Interviewer: The target is a glutaredoxin domain-containing protein from Chloroflexota, possibly just one domain of it: MINETLEPIIMYKSTTCPHSWSVERWLKSKNINTTFINIDKEPGARAVVQSLNNGYASVPTLIFPDGTQLTEPSFRQLRHKLGIQSPTLSQRLKGLFGR

The starting binder is an antibody Fv: VH: EVKLVESGGGLVKPGGSLKLSCTASGINSYKLPMSWVRQIPEKRLEWVASIVLDVYIRYPDSVKGRFTISRDNVRNILYLQMSSLRSEDTALYYCARGYYMHYWGQGTLVTVSS VL: DIVMTQAAFSNPVTLGTSASISCRSTKSVLSSDGQTRLYWYLQKPGQSPQLLIYQASNRASGVPDRFSSSGSGTDFTLRISRVEAEDVGVYYCAQHLYSTFTFGGGTKLEIK

The predicted pose of the binder on its target:
């Protein structure tokens, strides 16, 4: 499982990006080992993101332990990359009714 | 599995130069941080360089201007070019990978002595 | 610069009992995103350092649950319950707040 990896996901974010906040909250809710780097606060981080994204400071940008990158991902892309399946209709109904 | 192997250490006179290499096997990417850390045996660890891509490079004041970290992303080799070497640079030099320095090599010994 | 301070030796402990190792920083190591950028490494005799604890409280893969870390801001403690002979070595704390690394001087674990 992802929680057993030796290295975290590195996620570049910014202070005012709602997409970054949503992805951060989602990753934390799944207990996924991640280091968050705020490009507005950490020296050099903005230049790194710009180099990864053809000059744009696009956030969130995620670097995975295998070296692959996702920029401004959807939750579908995140689940696919991490091997996390969406809840089935049955599972959603169980959650709604407490069963 | 990530494996790091340092090489290039040896004996050098004060004022001399030496280039260390660190070869990475397993999954490696230039997008992940790499560092050099040195240690005098049974003494403290000292960070001496880090690189992220080719755009974010940091050194402590103790080596700034004398050491240059670089990498060959095609061959997965990390380098440390050391110049103007001093006796206090004598140490075992480790390369390390990861934001938390998860993987360490076994080190290469640099001896600076007249 | 952030200076990390450790005592050179732990209080000697008997095998099977608990040990505590302290680390103090001159400035807070809490990042702007709320992560404590404090790390613990063990260097066993003749070996490279190995990561034990990351972000102040999380055990690295393969580290037994008898290792734990607590603290906040500037004061941190690594606790080893049920000390075993294989725990002998030097324990380093380190900070990595904003792309610089600073290691403490290391604390040698002593067993009676």
């Amino acid at each position: 499982m992802i929680n057993e990896t030796l290295e975290p996901i590195i996620m570049y974010k910014s202070t005012t990006c709602p997409h970054s906040w949503s992805v951060e909250r989602w990753l934390k809710s799944k207990n996924i080992n991640t280091t968050f780097i705020n490009i507005d606060k950490e020296p050099g981080a903005r230049a790194v993101v710009q180099s990864l994204n053809n000059g744009y400071a696009s956030v969130p940008t995620l670097i995975f332990p295998d070296g692959t990158q996702l920029t401004e991902p959807s939750f579908r892309q995140l689940r696919h990359k991490l091997g996390i399946q969406s809840p089935t209709l049955s599972q959603r109904l169980k959650g709604l009714f407490g069963r | 599995e990530v494996k790091l192997v340092e090489s290039g250490g040896g004996l050098v006179k004060p004022g001399g130069s030496l280039k260390l290499s660190c070869t990475a096997s397993g999954i490696n990417s230039y997008k992940l941080p790499m560092s050099w850390v040195r240690q005098i045996p049974e003494k403290r660890l000292e960070w001496v360089a880090s690189i992220v891509l080719d755009v974010y490079i940091r050194y402590p004041d103790s080596v700034k201007g004398r050491f240059t970290i670089s990498r060959d992303n095609v061959r997965n080799i990390l380098y440390l070019q050391m110049s103007s070497l001093r006796s206090e640079d004598t140490a075992l030099y480790y390369c390390a990978r990861g934001y938390y320095m998860h993987y360490w090599g076994q080190g290469t010994l640099v001896t600076v002595s007249s | 610069d952030i200076v990390m301070t450790q005592a050179a030796f732990s209080n000697p402990v008997t095998l099977g009992t608990s040990a505590s190792i302290s680390c103090r920083s001159t400035k807070s190591v809490l990042s702007s995103d709320g992560q404590t950028r404090l790390y613990w490494y063990l260097q066993k005799p003749g070996q490279s350092p190995q990561l034990l604890i990351y972000q102040a409280s999380n055990r690295a893969s393969g580290v037994p649950d008898r290792f734990s870390s607590s603290g906040s801001g500037t004061d941190f403690t690594l606790r080893i319950s049920r000390v075993e002979a294989e725990d002998v070595g030097v324990y380093y704390c380190a900070q990595h707040l904003y792309s610089t690394f600073t290691f403490g001087g290391g604390t040698k674990l002593e067993i009676k």

Where do they meet?

Designer: Binder residues carry HC or LC for heavy or light chain, numbered sequentially along each; unlabelled residues are the target's. The HC covers the Leu6 to Pro8 loop, strand residues Ile10 and Ile63, and helix residues Val48 and Leu52. The LC meets the strand around Phe36 and the loop at Glu42. Every structure and outcome here is computed, with nothing measured.

Interviewer: What happens with phenylalanine in place of HC Lys31?

Designer: It is predicted to be severely damaging. Lysine lies against Leu52 and Ile63 and hydrogen-bonds to Gln69, whereas the variant cannot be placed reliably on the target. The site probably suits a flexible chain with a polar tip better than a rigid ring.

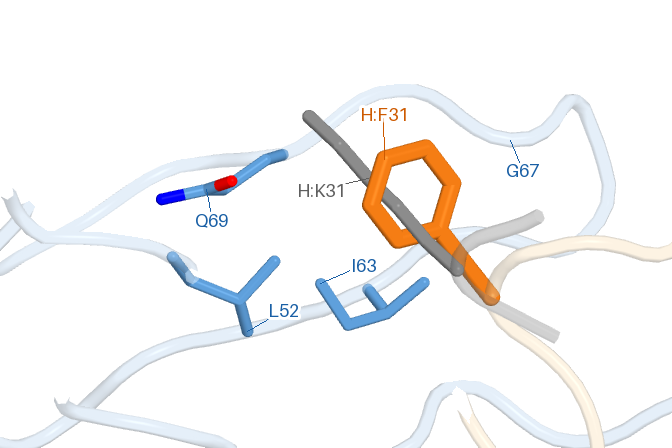
Phenylalanine in place of HC Lys31 near Leu52, Ile63 and Gln69, with the old side chain gray, the new one orange and target residues blue. Dashes in these pictures mark polar contacts in a single prediction; some don't hold up in repeat predictions, and the text doesn't count them.

Interviewer: And glutamate in place of LC Gln35?

Designer: That swap is predicted to be advantageous and enters the parent sequence, the best design so far. Glutamine bonds to the Phe36 backbone, while glutamate touches and hydrogen-bonds to Thr35. HC Tyr100 shifts its bond from Thr35 to Asn33, and LC Gln55 gains one to the Thr34 backbone, so the benefit may lie in the wider rearrangement.

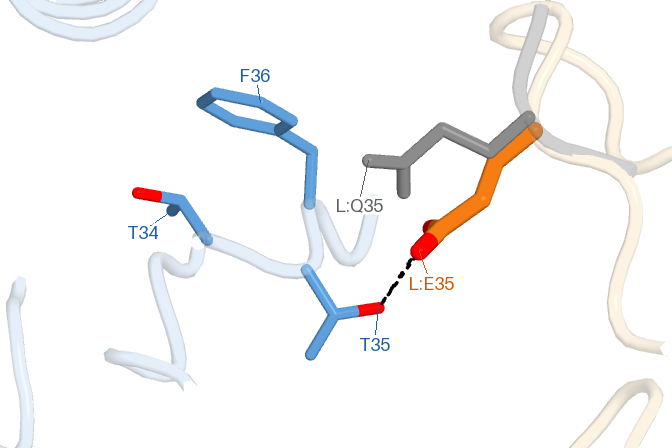
Glutamate in place of LC Gln35, beside Thr34, Thr35 and Phe36.

Interviewer: What about aspartate in place of LC Tyr98?

Designer: It is predicted to be tolerated, with no clear gain, so the parent sequence stays. Tyrosine rests against Glu42 and Pro43, and aspartate makes no lasting contact. The ring apparently contributes little.

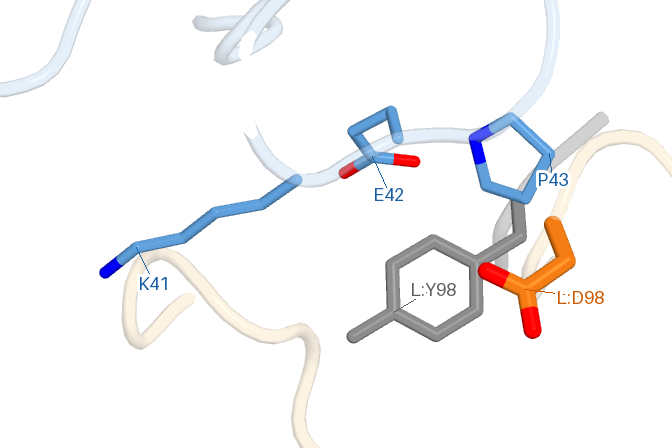
Aspartate in place of LC Tyr98, near Glu42 and Pro43.

Interviewer: Isoleucine in place of HC Leu32?

Designer: The prediction is neutral, and the swap is not kept. Leucine sits against Ile63 and Pro65, while its isomer only grazes them. Leucine's exact fit seems unimportant.

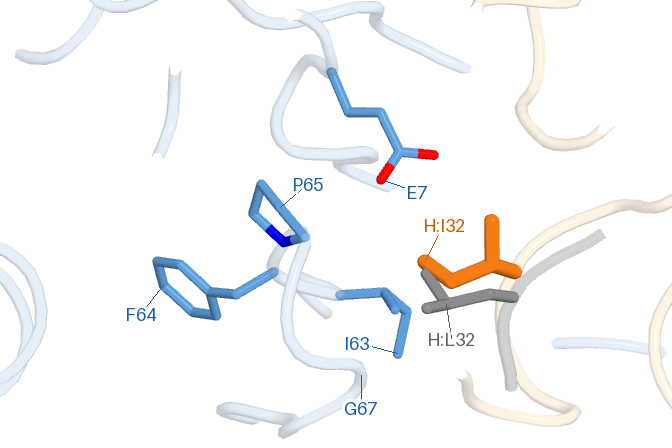
Isoleucine in place of HC Leu32, near Ile63, Phe64 and Pro65.

Interviewer: Suppose the LC takes isoleucine in place of Ser31, asparagine in place of Asp33, tyrosine in place of Ala60 and phenylalanine in place of Tyr98.

Designer: Together they are predicted to be damaging and are dropped. LC Asn33 loses aspartate's salt bridge to Lys13. LC Phe98 keeps the old ring contacts, LC Ile31 finds no steady partner, and LC Tyr60 merely brushes the Leu6 loop. The lost charge pair may matter, but no swap is isolated.

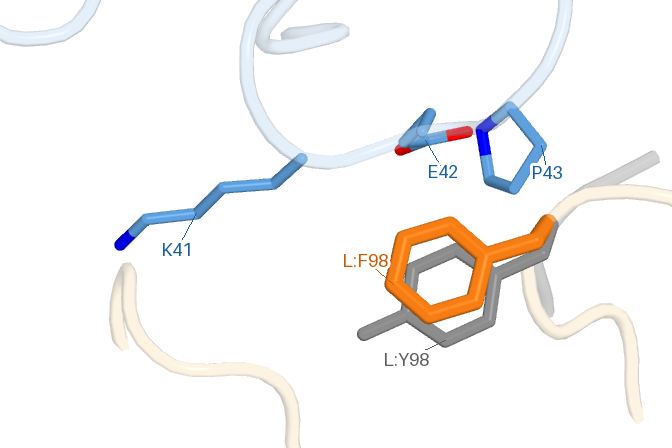
Phenylalanine in place of LC Tyr98, near Glu42 and Pro43.

Interviewer: How about aspartate in place of HC Lys31, with asparagine in place of LC Ser31?

Designer: Severe damage is predicted, and the parent sequence stands. No dependable binding arrangement emerges. LC Ser31 hardly reaches Glu42, so suspicion falls on losing the lysine again, although the pair cannot be separated. Aspartate is short and oppositely charged, a poor substitute beside Leu52 and Ile63.

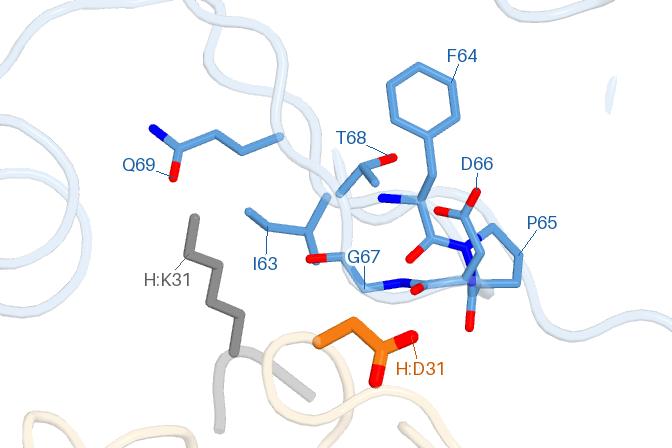
Aspartate in place of HC Lys31, laid onto the earlier design's pose near Ile63, Asp66 and Gln69.

Interviewer: Glutamate in place of HC Tyr56, plus aspartate in place of LC Glu35?

Designer: This pair is predicted to be tolerated but is not adopted. HC Glu56 still touches Gly44 and Val48, without tyrosine's bond to the Pro43 backbone. The shorter LC Asp35 loses Thr35. Neither hydrogen bond looks essential.

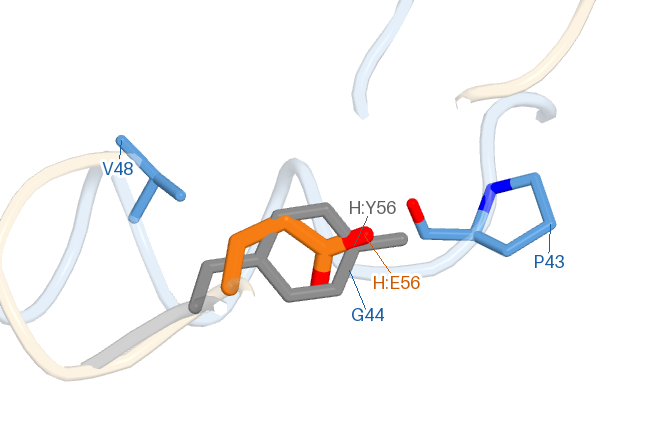
Glutamate in place of HC Tyr56, beside Pro43, Gly44 and Val48.

Interviewer: What of leucine in place of HC His102, with serine in place of LC Asp33?

Designer: The variant is predicted to be advantageous and becomes the parent sequence. Histidine only skims Glu7, but leucine nestles against Leu6 and Glu7. The backbones of HC Tyr99, HC Tyr100 and HC Leu102 all gain hydrogen bonds to Glu7. LC Ser33 trades the Lys13 salt bridge for contact with Phe36, and HC Arg97 loses its salt bridge to Glu7. Backbone bonding and nonpolar contact plausibly outweigh those exposed charge pairs, though the swaps share the credit.

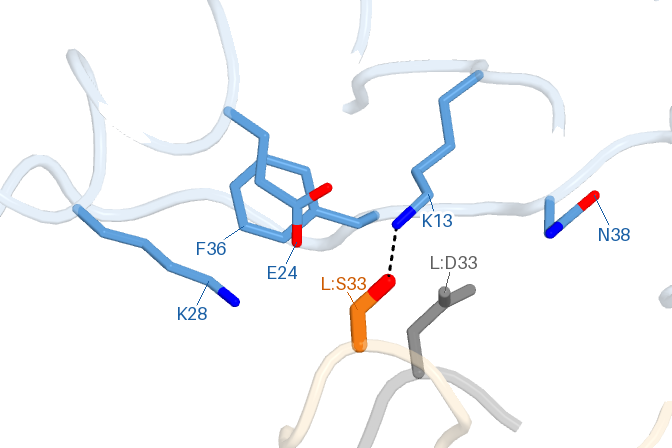
Serine in place of LC Asp33, near Lys13, Lys28 and Phe36.

Interviewer: Phenylalanine in place of HC Tyr99?

Designer: It is predicted to be tolerated, leaving the parent sequence unchanged. The ring still covers Pro8 and Thr35, exchanges Ile10 for Ile37 and keeps its backbone bond to Glu7. The hydroxyl appears dispensable.

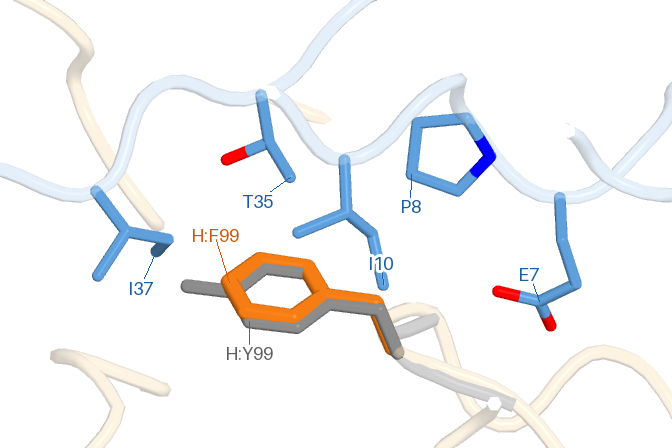
Phenylalanine in place of HC Tyr99, among Pro8, Ile10, Thr35 and Ile37.

Interviewer: And tyrosine in place of HC Leu32 alongside phenylalanine in place of HC Tyr99?

Designer: No real change is predicted, so neither is kept here. Where leucine now makes only glancing contacts, HC Tyr32 reaches Glu7, Ile10 and Pro65 and bonds to the Pro8 backbone. However, HC Phe99 retains only Thr35, and it and HC Tyr100 lose their backbone bonds to Glu7. Gains and losses seem to cancel.

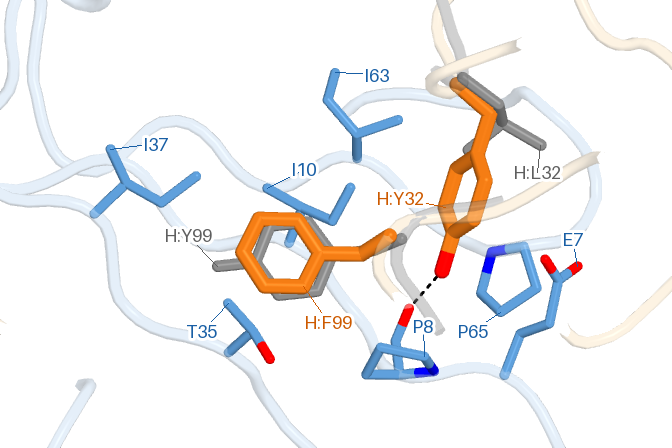
Tyrosine in place of HC Leu32 and phenylalanine in place of HC Tyr99, around Glu7, Pro8, Ile10 and Thr35.

Interviewer: Alanine in place of HC Leu53, and tyrosine in place of LC Arg37?

Designer: That combination is predicted to be damaging and is set aside. Alanine is too small to cover Val48 and Leu52 as leucine does. LC Tyr37 keeps the bond to the Phe36 backbone but cannot form arginine's salt bridge with Glu42, and LC Glu35 loses Thr35. Either swap could be responsible.

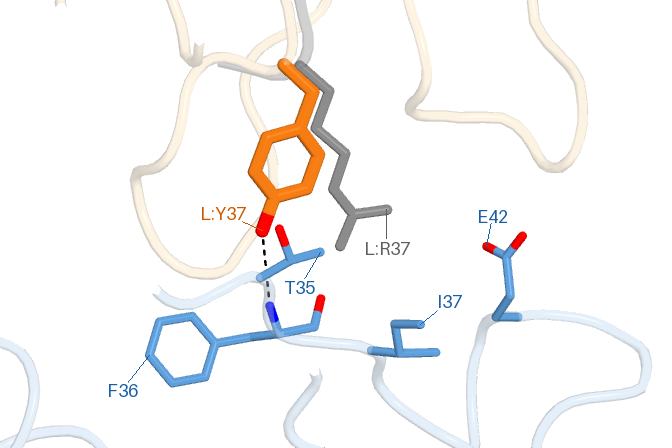
Tyrosine in place of LC Arg37, near Thr35, Phe36 and Glu42.

Interviewer: Consider glutamine in place of HC Val55, methionine in place of HC Tyr100, asparagine in place of HC Leu102 and glutamine in place of LC Ser33.

Designer: The set is predicted to be severely damaging, so it goes no further. HC Gln55 loses Val48, HC Met100 holds only Pro8, and HC Asn102 bonds to Glu7 but leaves Leu6. LC Gln33 exchanges Phe36 for a bond to Lys13. The backbone bonding to Glu7 also unravels. New polar contacts seem not to repay the lost nonpolar ones.

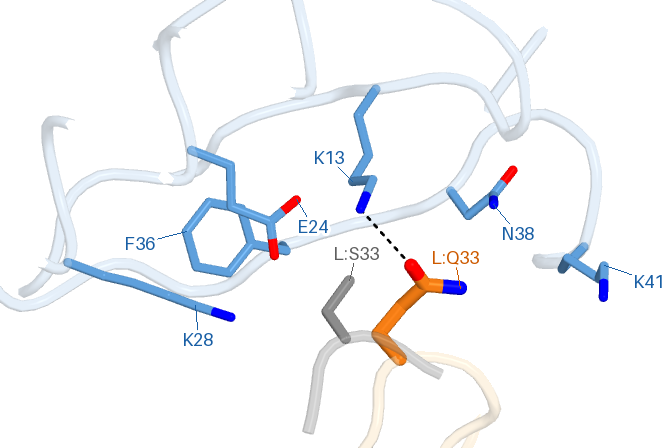
Glutamine in place of LC Ser33, near Lys13, Phe36 and Asn38.

Interviewer: What about asparagine in place of HC Gly98, leucine in place of HC Tyr100, tryptophan in place of HC Tyr103 and leucine in place of LC Arg37?

Designer: Here the prediction is heavy damage, and the parent sequence holds. HC Asn98 touches Pro8, and HC Trp103 just grazes the target's N-terminus. HC Leu100 loses Glu7 and Asn33, while LC Leu37 has no polar tip for the Phe36 backbone or Glu42. The neighbouring backbone bonds to Glu7 vanish too, so several losses probably add up.

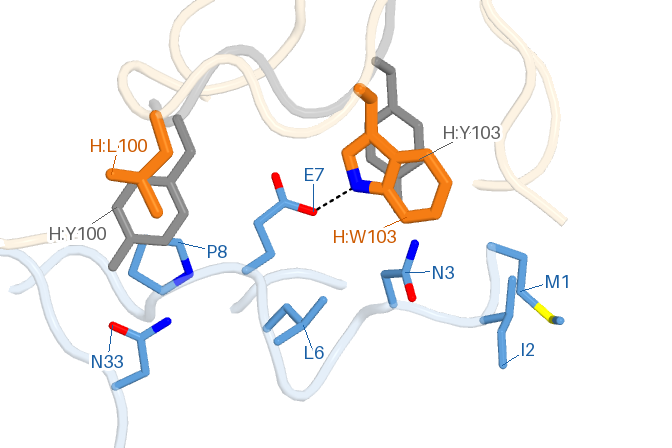
Leucine in place of HC Tyr100 and tryptophan in place of HC Tyr103, near Ile2, Glu7, Pro8 and Asn33.

Interviewer: Tryptophan in place of HC Arg97, with serine in place of LC Arg59?

Designer: These are predicted to be damaging and are not retained. Tryptophan leans on Glu7, which arginine only brushes, and HC Ile27 loses Asp66. LC position 59 has no lasting contact either way. The contacts explain little, though removing positive charge near an acidic surface may hurt.

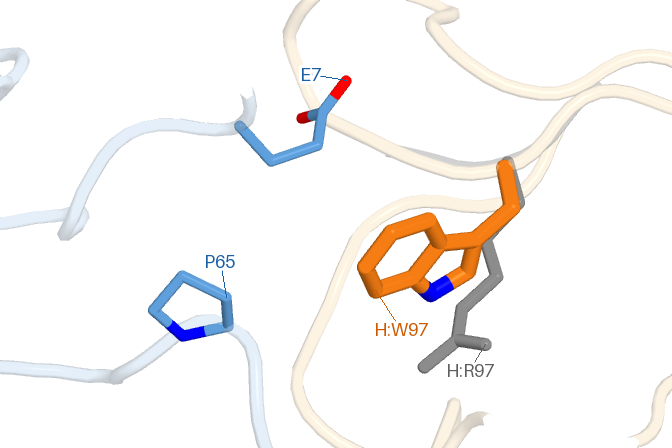
Tryptophan in place of HC Arg97, near Glu7 and Pro65.

Interviewer: Suppose there is tyrosine in place of HC Leu32, tyrosine in place of HC Pro33, phenylalanine in place of HC Tyr99 and aspartate in place of LC Tyr98.

Designer: This variant is predicted to be advantageous, and all its swaps join the parent sequence. HC Tyr32 spans Glu7, Ile10, Ile63 and Pro65 and bonds to the Pro8 backbone. This time HC Phe99 keeps tyrosine's contacts, including the Glu7 bond. HC Tyr33 meets Ile10, as proline does, and LC position 98 stays clear of the target. The other swaps are neutral in earlier variants, so HC Tyr33 may help the rings fit together, but it is never tested alone.

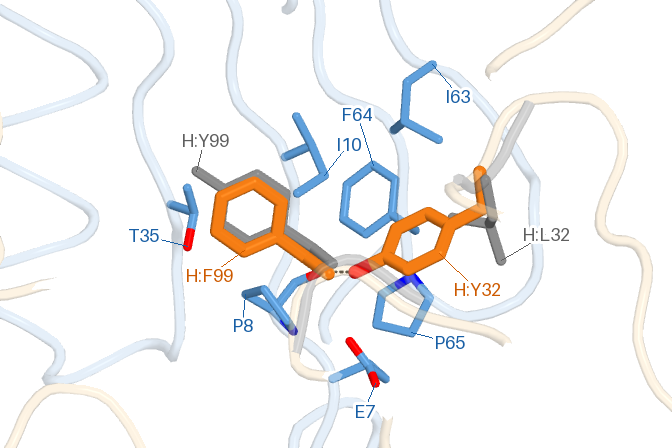
Phenylalanine in place of HC Tyr99 and tyrosine in place of HC Leu32, around Glu7, Pro8, Ile10 and Ile63.

Interviewer: And serine in place of HC Phe99, with methionine in place of LC Arg37?

Designer: The pair is predicted to be severely damaging and is discarded. Serine keeps the backbone bond to Glu7 but uncovers Pro8, Ile10 and Thr35. Methionine loses arginine's links to Phe36 and Glu42, and LC Glu35 lets go of the strand. Both swaps likely contribute.

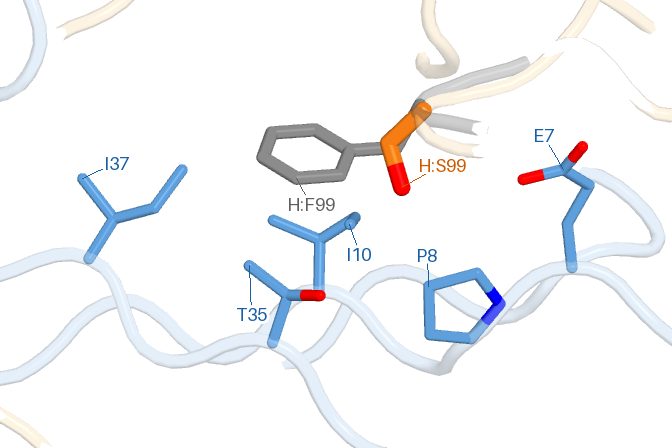
Serine in place of HC Phe99, near Pro8, Ile10 and Thr35.

Interviewer: Which design comes out best?

Designer: The one carrying HC Tyr32, Tyr33, Phe99 and Leu102 with LC Ser33, Glu35 and Asp98. It is predicted to be far better than the start, with a confidently modelled interface: VH: EVKLVESGGGLVKPGGSLKLSCTASGINSYKYYMSWVRQIPEKRLEWVASIVLDVYIRYPDSVKGRFTISRDNVRNILYLQMSSLRSEDTALYYCARGFYMLYWGQGTLVTVSS VL: DIVMTQAAFSNPVTLGTSASISCRSTKSVLSSSGETRLYWYLQKPGQSPQLLIYQASNRASGVPDRFSSSGSGTDFTLRISRVEAEDVGVYYCAQHLDSTFTFGGGTKLEIK

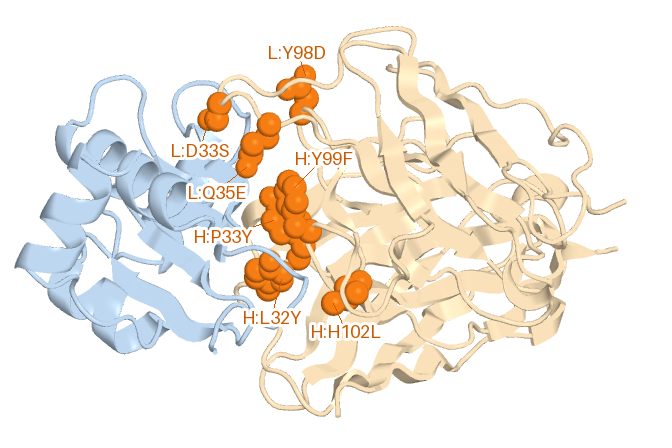
The whole final complex, with the target pale blue, the binder pale orange and side chains that differ from the start as orange spheres.

Interviewer: So what does this target want from a binder?

Designer: The predictions favor an HC backbone that bonds to Glu7 from positions 99 to 102, with a ring at HC 99 over Pro8 and Ile10, tyrosine at HC 100 and leucine at HC 102 beside Leu6. Tyrosines at HC 32 and 33, taken with the other swaps, suit the Ile10 patch. HC Lys31 reaching Gln69 has the clearest individual support. Nonpolar HC Leu53 and HC Val55 cover the helix, while LC Arg37 links the Phe36 backbone to Glu42 with LC Glu35 alongside. HC 56 and LC 98 are more forgiving.

On evidence drawn mostly from combined swaps, the predictions argue against replacing HC Lys31, HC Arg97 or LC Arg37, losing the rings at HC 99 and 100, or making the nonpolar contacts smaller or polar.